Researcher: The target is an acetyltransferase from Zooshikella ganghwensis: MSRLAIFGASGHGKVIADIATKLGKWLEIDFFDDRYPKITKIGPWSIIGNSDSLKEYLGFYSGVIIGIGDNSVRYQKHNLFTSIGAKLVNIIDPSANISSFTCLGTGVVVMPGAVINIGAKISDACIINSNSVVEHDCTLNRSAHLSPGACLAGGVTIGNRSWIGAGSVVRQCITITDDVVIGAGSVVVNNIDESGIYMGTPVTKLKK

The starting design is a 66-residue minibinder: SVVSEEEQEEIKIVIKPIMKIIKRILKKLKGKDNPASNKLVTILMAIDFSLKLLLEEDNIDEFLNQ

Where do they meet?

Modeller: The binder's second helix lies across the target's strand residues Arg3 and Asp30, loop residues Tyr36, Pro37 and Ile48, and helical Glu56, Tyr57 and Phe60. Its first helix and the following loop cover one edge. All structures and binding outcomes here are computed by prediction, not measured.

Researcher: The first round gives the binder glutamine in place of loop residue Asn34, lysine in place of Met45 and serine in place of Ala46. Asn34 grazes the target's Leu27; the others, in the second helix, contact its Ile48, with Met45 also against Tyr57, Phe60 and Tyr61. Should these substitutions be avoided?

Modeller: Yes, predicted binding drops sharply, and no reliable pose emerges. Burying a charge among aromatic rings is a plausible cause, though the substitutions aren't tested separately.

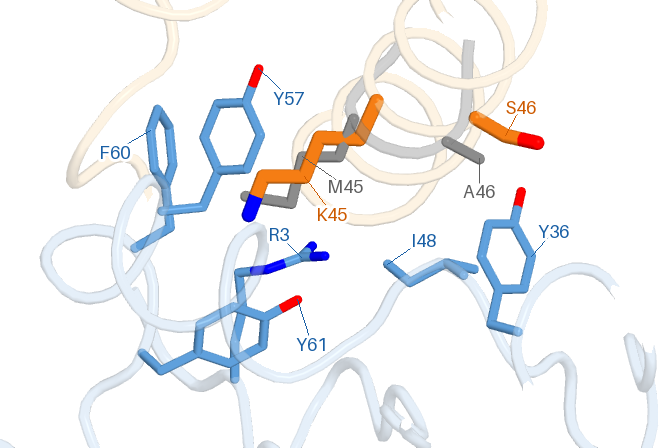
Lys45 and Ser46 overlaid on the earlier pose near Ile48 and Tyr57, with old side chains gray, new ones orange and target residues blue. These views use one predicted model apiece and draw its polar contacts as dashes; the text goes by what most predictions agree on, which may be fewer bonds.

Researcher: The binder's loop residue Lys30 rests on the target's Gly59 and Phe60. Does valine in place of Lys30 make it stick better?

Modeller: No, predicted binding is worse. Valine keeps Phe60 but loses Gly59, probably because it is too short.

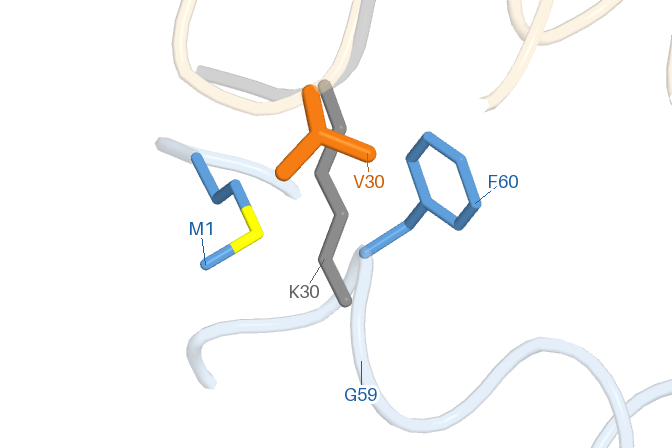
Valine in place of Lys30, near the target's Gly59 and Phe60.

Researcher: Take serine in place of Leu29, isoleucine in place of Thr42 and glycine in place of Ala46. Leu29 brushes the target's Met1, Thr42 hydrogen-bonds to its Arg3 and Asp30, and Ala46 touches its Ile48. Explain what happens.

Modeller: Modelled binding is severely impaired, with no dependable pose. Isoleucine lacks the hydroxyl for those hydrogen bonds, which may contribute.

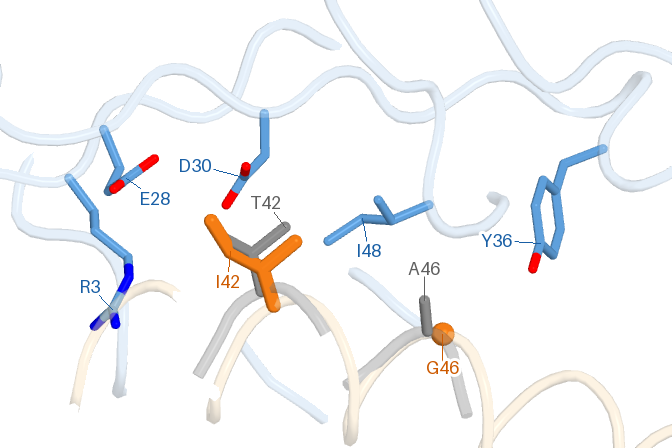
Ile42 and Gly46 with the target's Arg3, Asp30 and Ile48.

Researcher: What about asparagine in place of Lys23, lysine in place of Val41 and valine in place of Leu53? The originals, respectively, form a salt bridge with the target's Glu56, contact its Arg3 and Phe60, and cover its Tyr36 and Pro37. Does this reduce binding?

Modeller: Yes, greatly, in the prediction, and the pose becomes uncertain. Losing the salt bridge, putting a positive charge beside Arg3 and shortening a hydrophobic contact could each hurt.

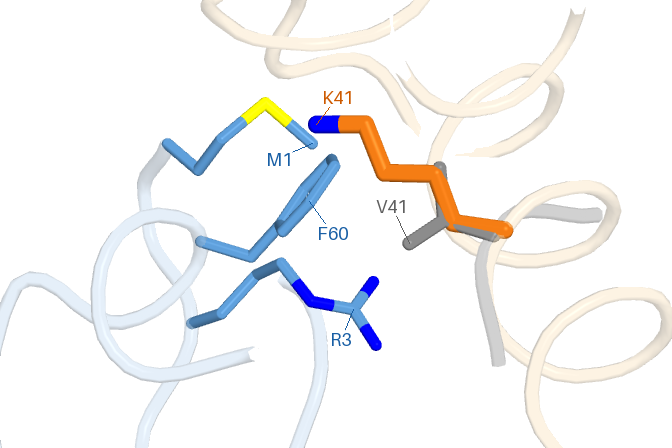
Lys41 overlaid on the earlier pose, near the target's Arg3 and Phe60.

Researcher: I'm considering tryptophan in place of both Asp33 and Ala46, with leucine in place of Asp48. Asp33 hydrogen-bonds to the target's Ser2, Ala46 meets its Ile48, and Asp48 bonds to its Tyr57 while close to the like-charged Glu56. Better or worse than the running best?

Modeller: Far worse, as predicted, without a convincing pose. Tryptophan may not fit where alanine sat. The starting design remains the running best.

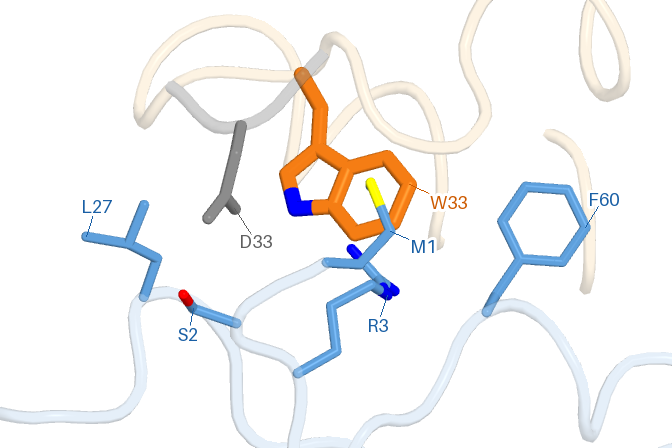
Trp33 overlaid on the earlier pose, near the target's Met1, Ser2 and Arg3.

Researcher: In the binder's second helix, Ser50 hydrogen-bonds to the target's Tyr36. Should tyrosine in place of Ser50 be avoided?

Modeller: No, it boosts predicted binding and joins the running best. The hydrogen bond gives way to contact with the target's Pro37. Aromatic rings pair well with proline, which likely explains the gain.

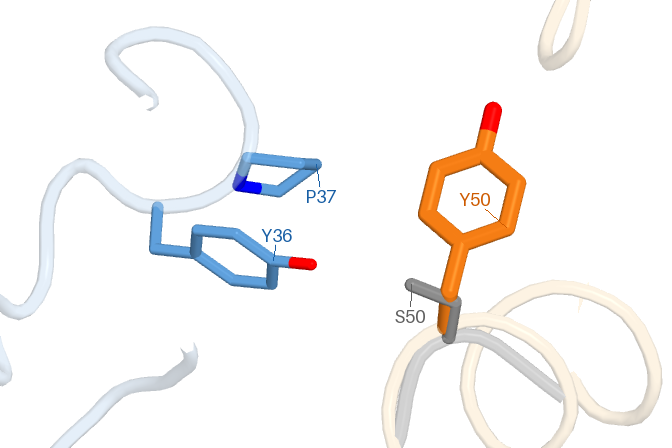
Tyrosine in place of Ser50, beside the target's Tyr36 and Pro37.

Researcher: Next door, Phe49 lies against the target's Tyr36, Gly49, Asn50 and Ser53. Does aspartate in place of Phe49 improve binding?

Modeller: No, computed binding worsens. Aspartate hydrogen-bonds to the target's Ser53 and Tyr57 but sits near its Glu56, where repulsion may outweigh those bonds.

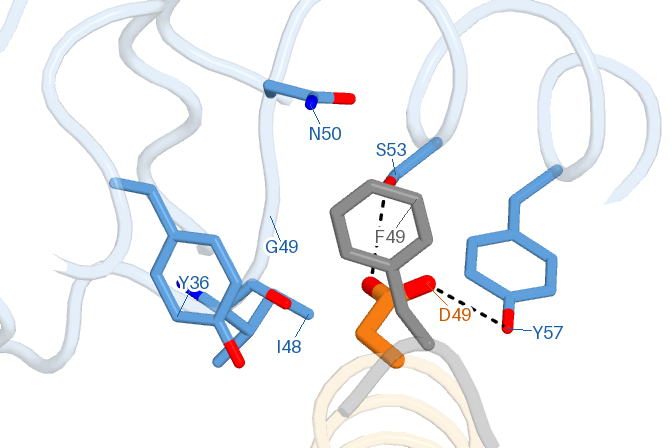
Aspartate in place of Phe49, with the target's Tyr36, Ser53 and Tyr57.

Researcher: Consider isoleucine in place of Met45, glycine in place of Ala46 and serine in place of Phe49. The first two touch the target's Ile48, Met45 also meets its aromatic cluster, and Phe49 contacts its Tyr36 and Ser53. Explain the effect.

Modeller: Predicted binding is enhanced, and all three carry forward. Ile45 trades the target's Phe60 for Phe32, keeping Ile48, Tyr57 and Tyr61. Gly46's backbone hydrogen-bonds to Tyr36, and Ser49 bonds to Ser53 and the Ile48 backbone without adding charge. Smaller residues may let the helix settle closer, though none earns individual credit.

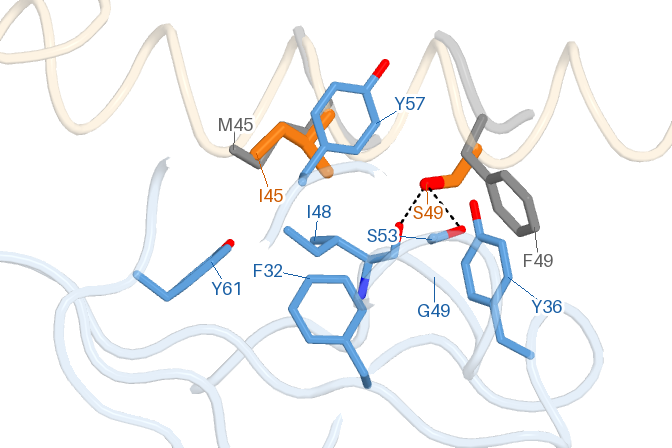
Ile45 and Ser49 with the target's Phe32, Tyr36, Ile48 and Ser53.

Researcher: Now take valine in place of Leu26, glutamate in place of Lys30 and serine in place of Lys52. Leu26, in the first helix, contacts the target's Tyr57 and Phe60, Lys30 its Gly59 and Phe60, and Lys52 pairs with its Glu56. Does binding fall?

Modeller: Yes, predicted binding falls steeply, leaving no trustworthy pose. Shorter hydrophobic reach and lost positive charge near Glu56 are both possible causes.

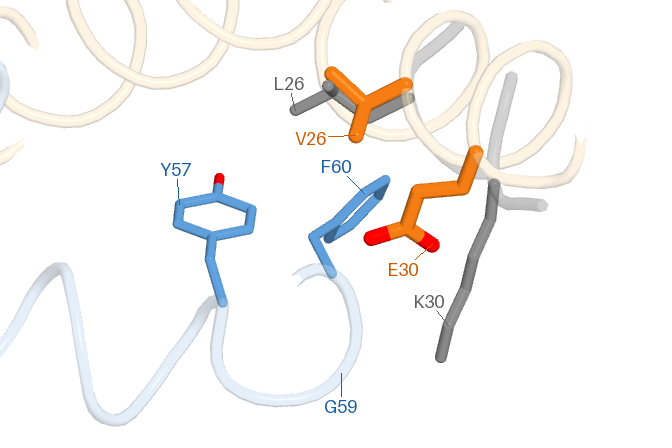
Val26 and Glu30 overlaid on the earlier pose, near the target's Tyr57, Gly59 and Phe60.

Researcher: Another variant has serine in place of Thr42, alanine in place of Glu57 and isoleucine in place of Leu64. Only Thr42 steadily touches the target, at Arg3, Asp30 and Ile48. Better or worse than the running best?

Modeller: Better in the prediction, so all three are kept. Ser42 retains both hydrogen bonds but sheds threonine's packing, while Ala57 and Ile64 stay off the interface. The binder's Lys23, Asp33 and Gln66 gain contacts with the target's Tyr57, Met1 and Lys38, respectively. The helices may shift slightly, but the responsible substitution is unclear.

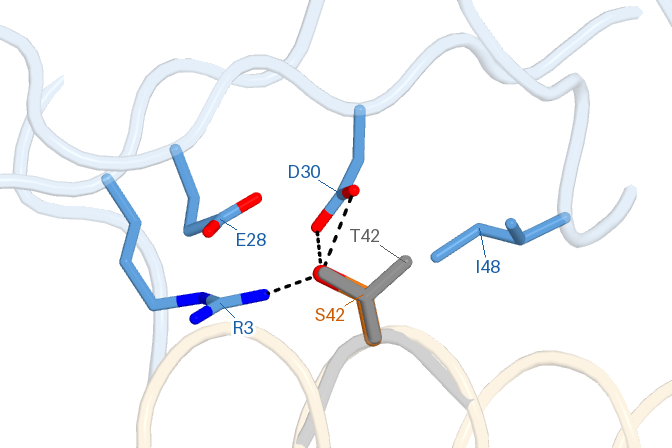
Serine in place of Thr42, near the target's Arg3 and Asp30.

Researcher: Ile18, in the binder's first helix, has no lasting target contact. Should leucine in place of Ile18 be avoided?

Modeller: Not necessarily; it is predicted to be neutral and isn't kept. Leucine also stays clear of the target, as expected for a conservative change there.

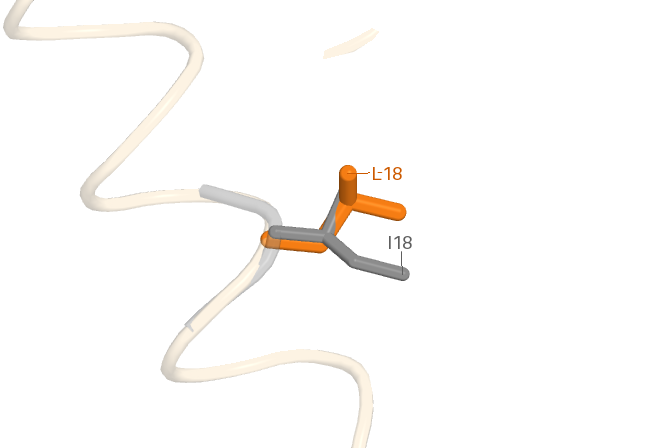
Leucine in place of Ile18, with no target residue close enough to draw.

Researcher: Do lysine in place of Leu26, phenylalanine in place of Lys39 and methionine in place of Phe63 help? Leu26 contacts the target's Tyr57 and Phe60, Lys39 skims its Glu28, and Phe63, in the third helix, rests on its Pro37.

Modeller: No, predicted binding is much worse. Lys26 keeps both contacts and hydrogen-bonds to Tyr57, and Phe39 still only skims Glu28. But Met63 leaves Pro37, and the binder's Lys23, Lys30 and Gln66 each lose a contact, suggesting both edges loosen.

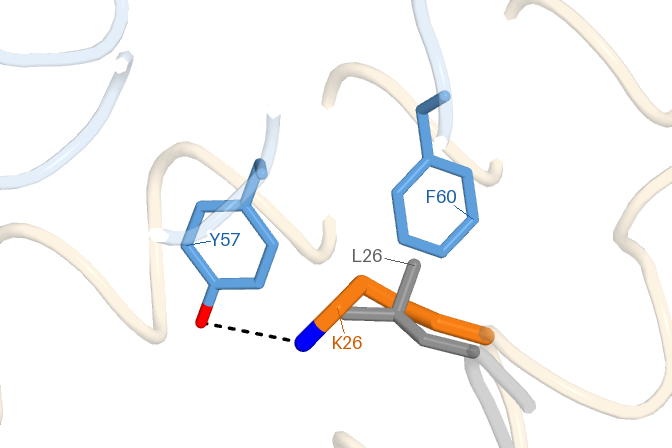
Lysine in place of Leu26, against the target's Tyr57 and Phe60.

Researcher: Explain the effect of alanine in place of both Glu9 and Ser37, with glutamine in place of Lys30. Only Lys30 has steady target contacts, at Gly59 and Phe60.

Modeller: Modelled binding is essentially unchanged, and the running best stands. The alanines make no steady contact. Gln30 keeps Phe60 and hydrogen-bonds to the Gly59 backbone, suggesting this position needs reach more than positive charge.

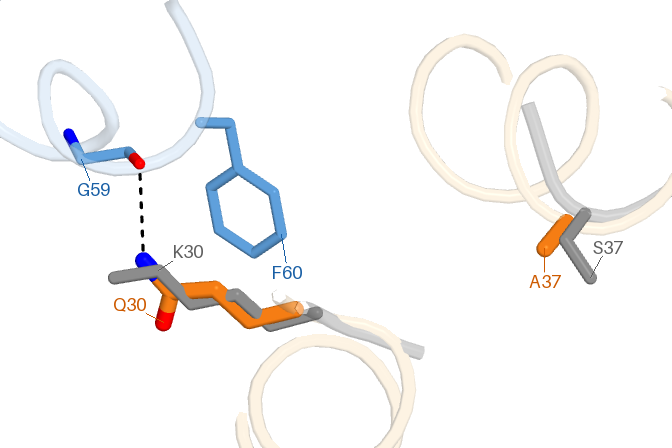
Gln30 and Ala37, with the target's Gly59 and Phe60.

Researcher: Take threonine in place of Ser42, alanine in place of Gly46 and glutamate in place of Tyr50. Ser42 bonds to the target's Arg3 and Asp30, Gly46 to its Tyr36, and Tyr50 covers its Pro37. Does this reduce binding?

Modeller: Yes, the prediction is weaker. Thr42 and Ala46 regain contact with the target's Ile48, but the bond to Tyr36 disappears, and both Glu50 and the binder's Phe63 miss Pro37. Uncovering that proline probably contributes.

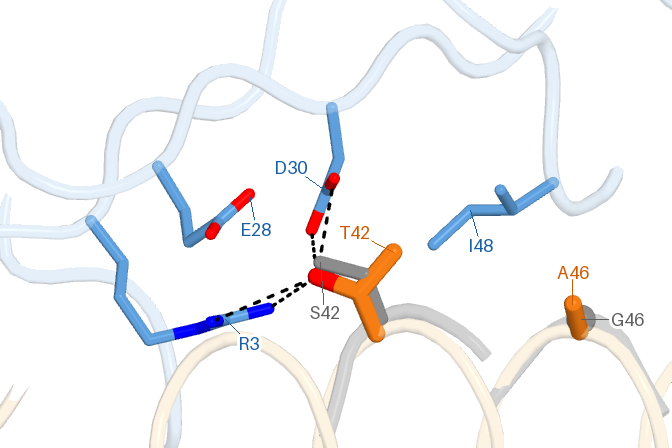
Thr42 and Ala46 near the target's Arg3, Asp30 and Ile48.

Researcher: Suppose I order glutamine in place of Leu26, tyrosine in place of Ser42 and leucine in place of Ser49. Leu26 contacts the target's Tyr57 and Phe60, while the serines hydrogen-bond to its Arg3, Asp30, Ile48 and Ser53. Better or worse?

Modeller: Predicted binding is far worse, with no credible pose. Tyrosine may crowd the space by Arg3, and leucine cannot make serine's side-chain hydrogen bonds.

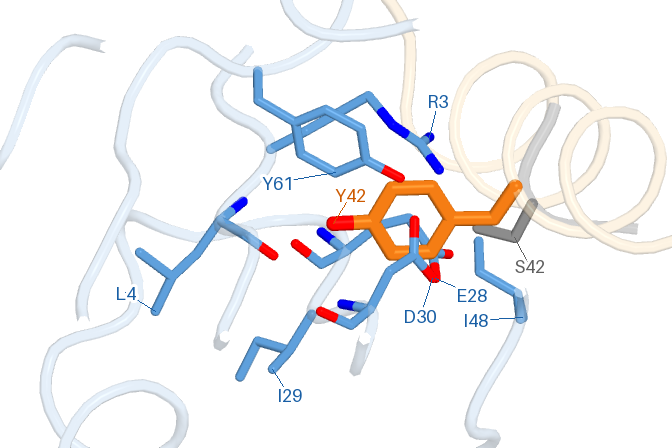
Tyr42 overlaid on the earlier pose, near the target's Arg3, Asp30 and Ile48.

Researcher: Which design comes out best?

Modeller: The one carrying Ser42, Ile45, Gly46, Ser49, Tyr50, Ala57 and Ile64. It has a confidently modelled interface and far better predicted binding than the start: SVVSEEEQEEIKIVIKPIMKIIKRILKKLKGKDNPASNKLVSILIGIDSYLKLLLEADNIDEFINQ

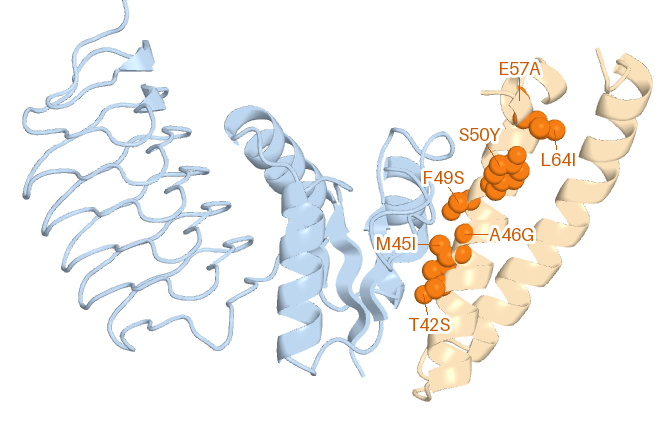
The final complex, with the target pale blue, the binder pale orange and side chains that differ from the start as orange spheres.

Researcher: What does this target want from a binder?

Modeller: The predictions favor hydrophobic side chains at binder positions 26, 41 and 45, around the target's Tyr57 and Phe60, and Tyr50, Leu53 and Phe63 around its Pro37. Between these patches, they favor a small hydroxyl at 42, glycine at 46 and serine at 49. At the edge, they favor lysines near the target's Glu56 and a long side chain at 30.

They disfavor aspartate at 49 and valine at 30. Charge at 26, 41, 45 or 50 and bulk at 42 or 46 also look risky, although that evidence, like the support for most favored residues, comes from combined substitutions.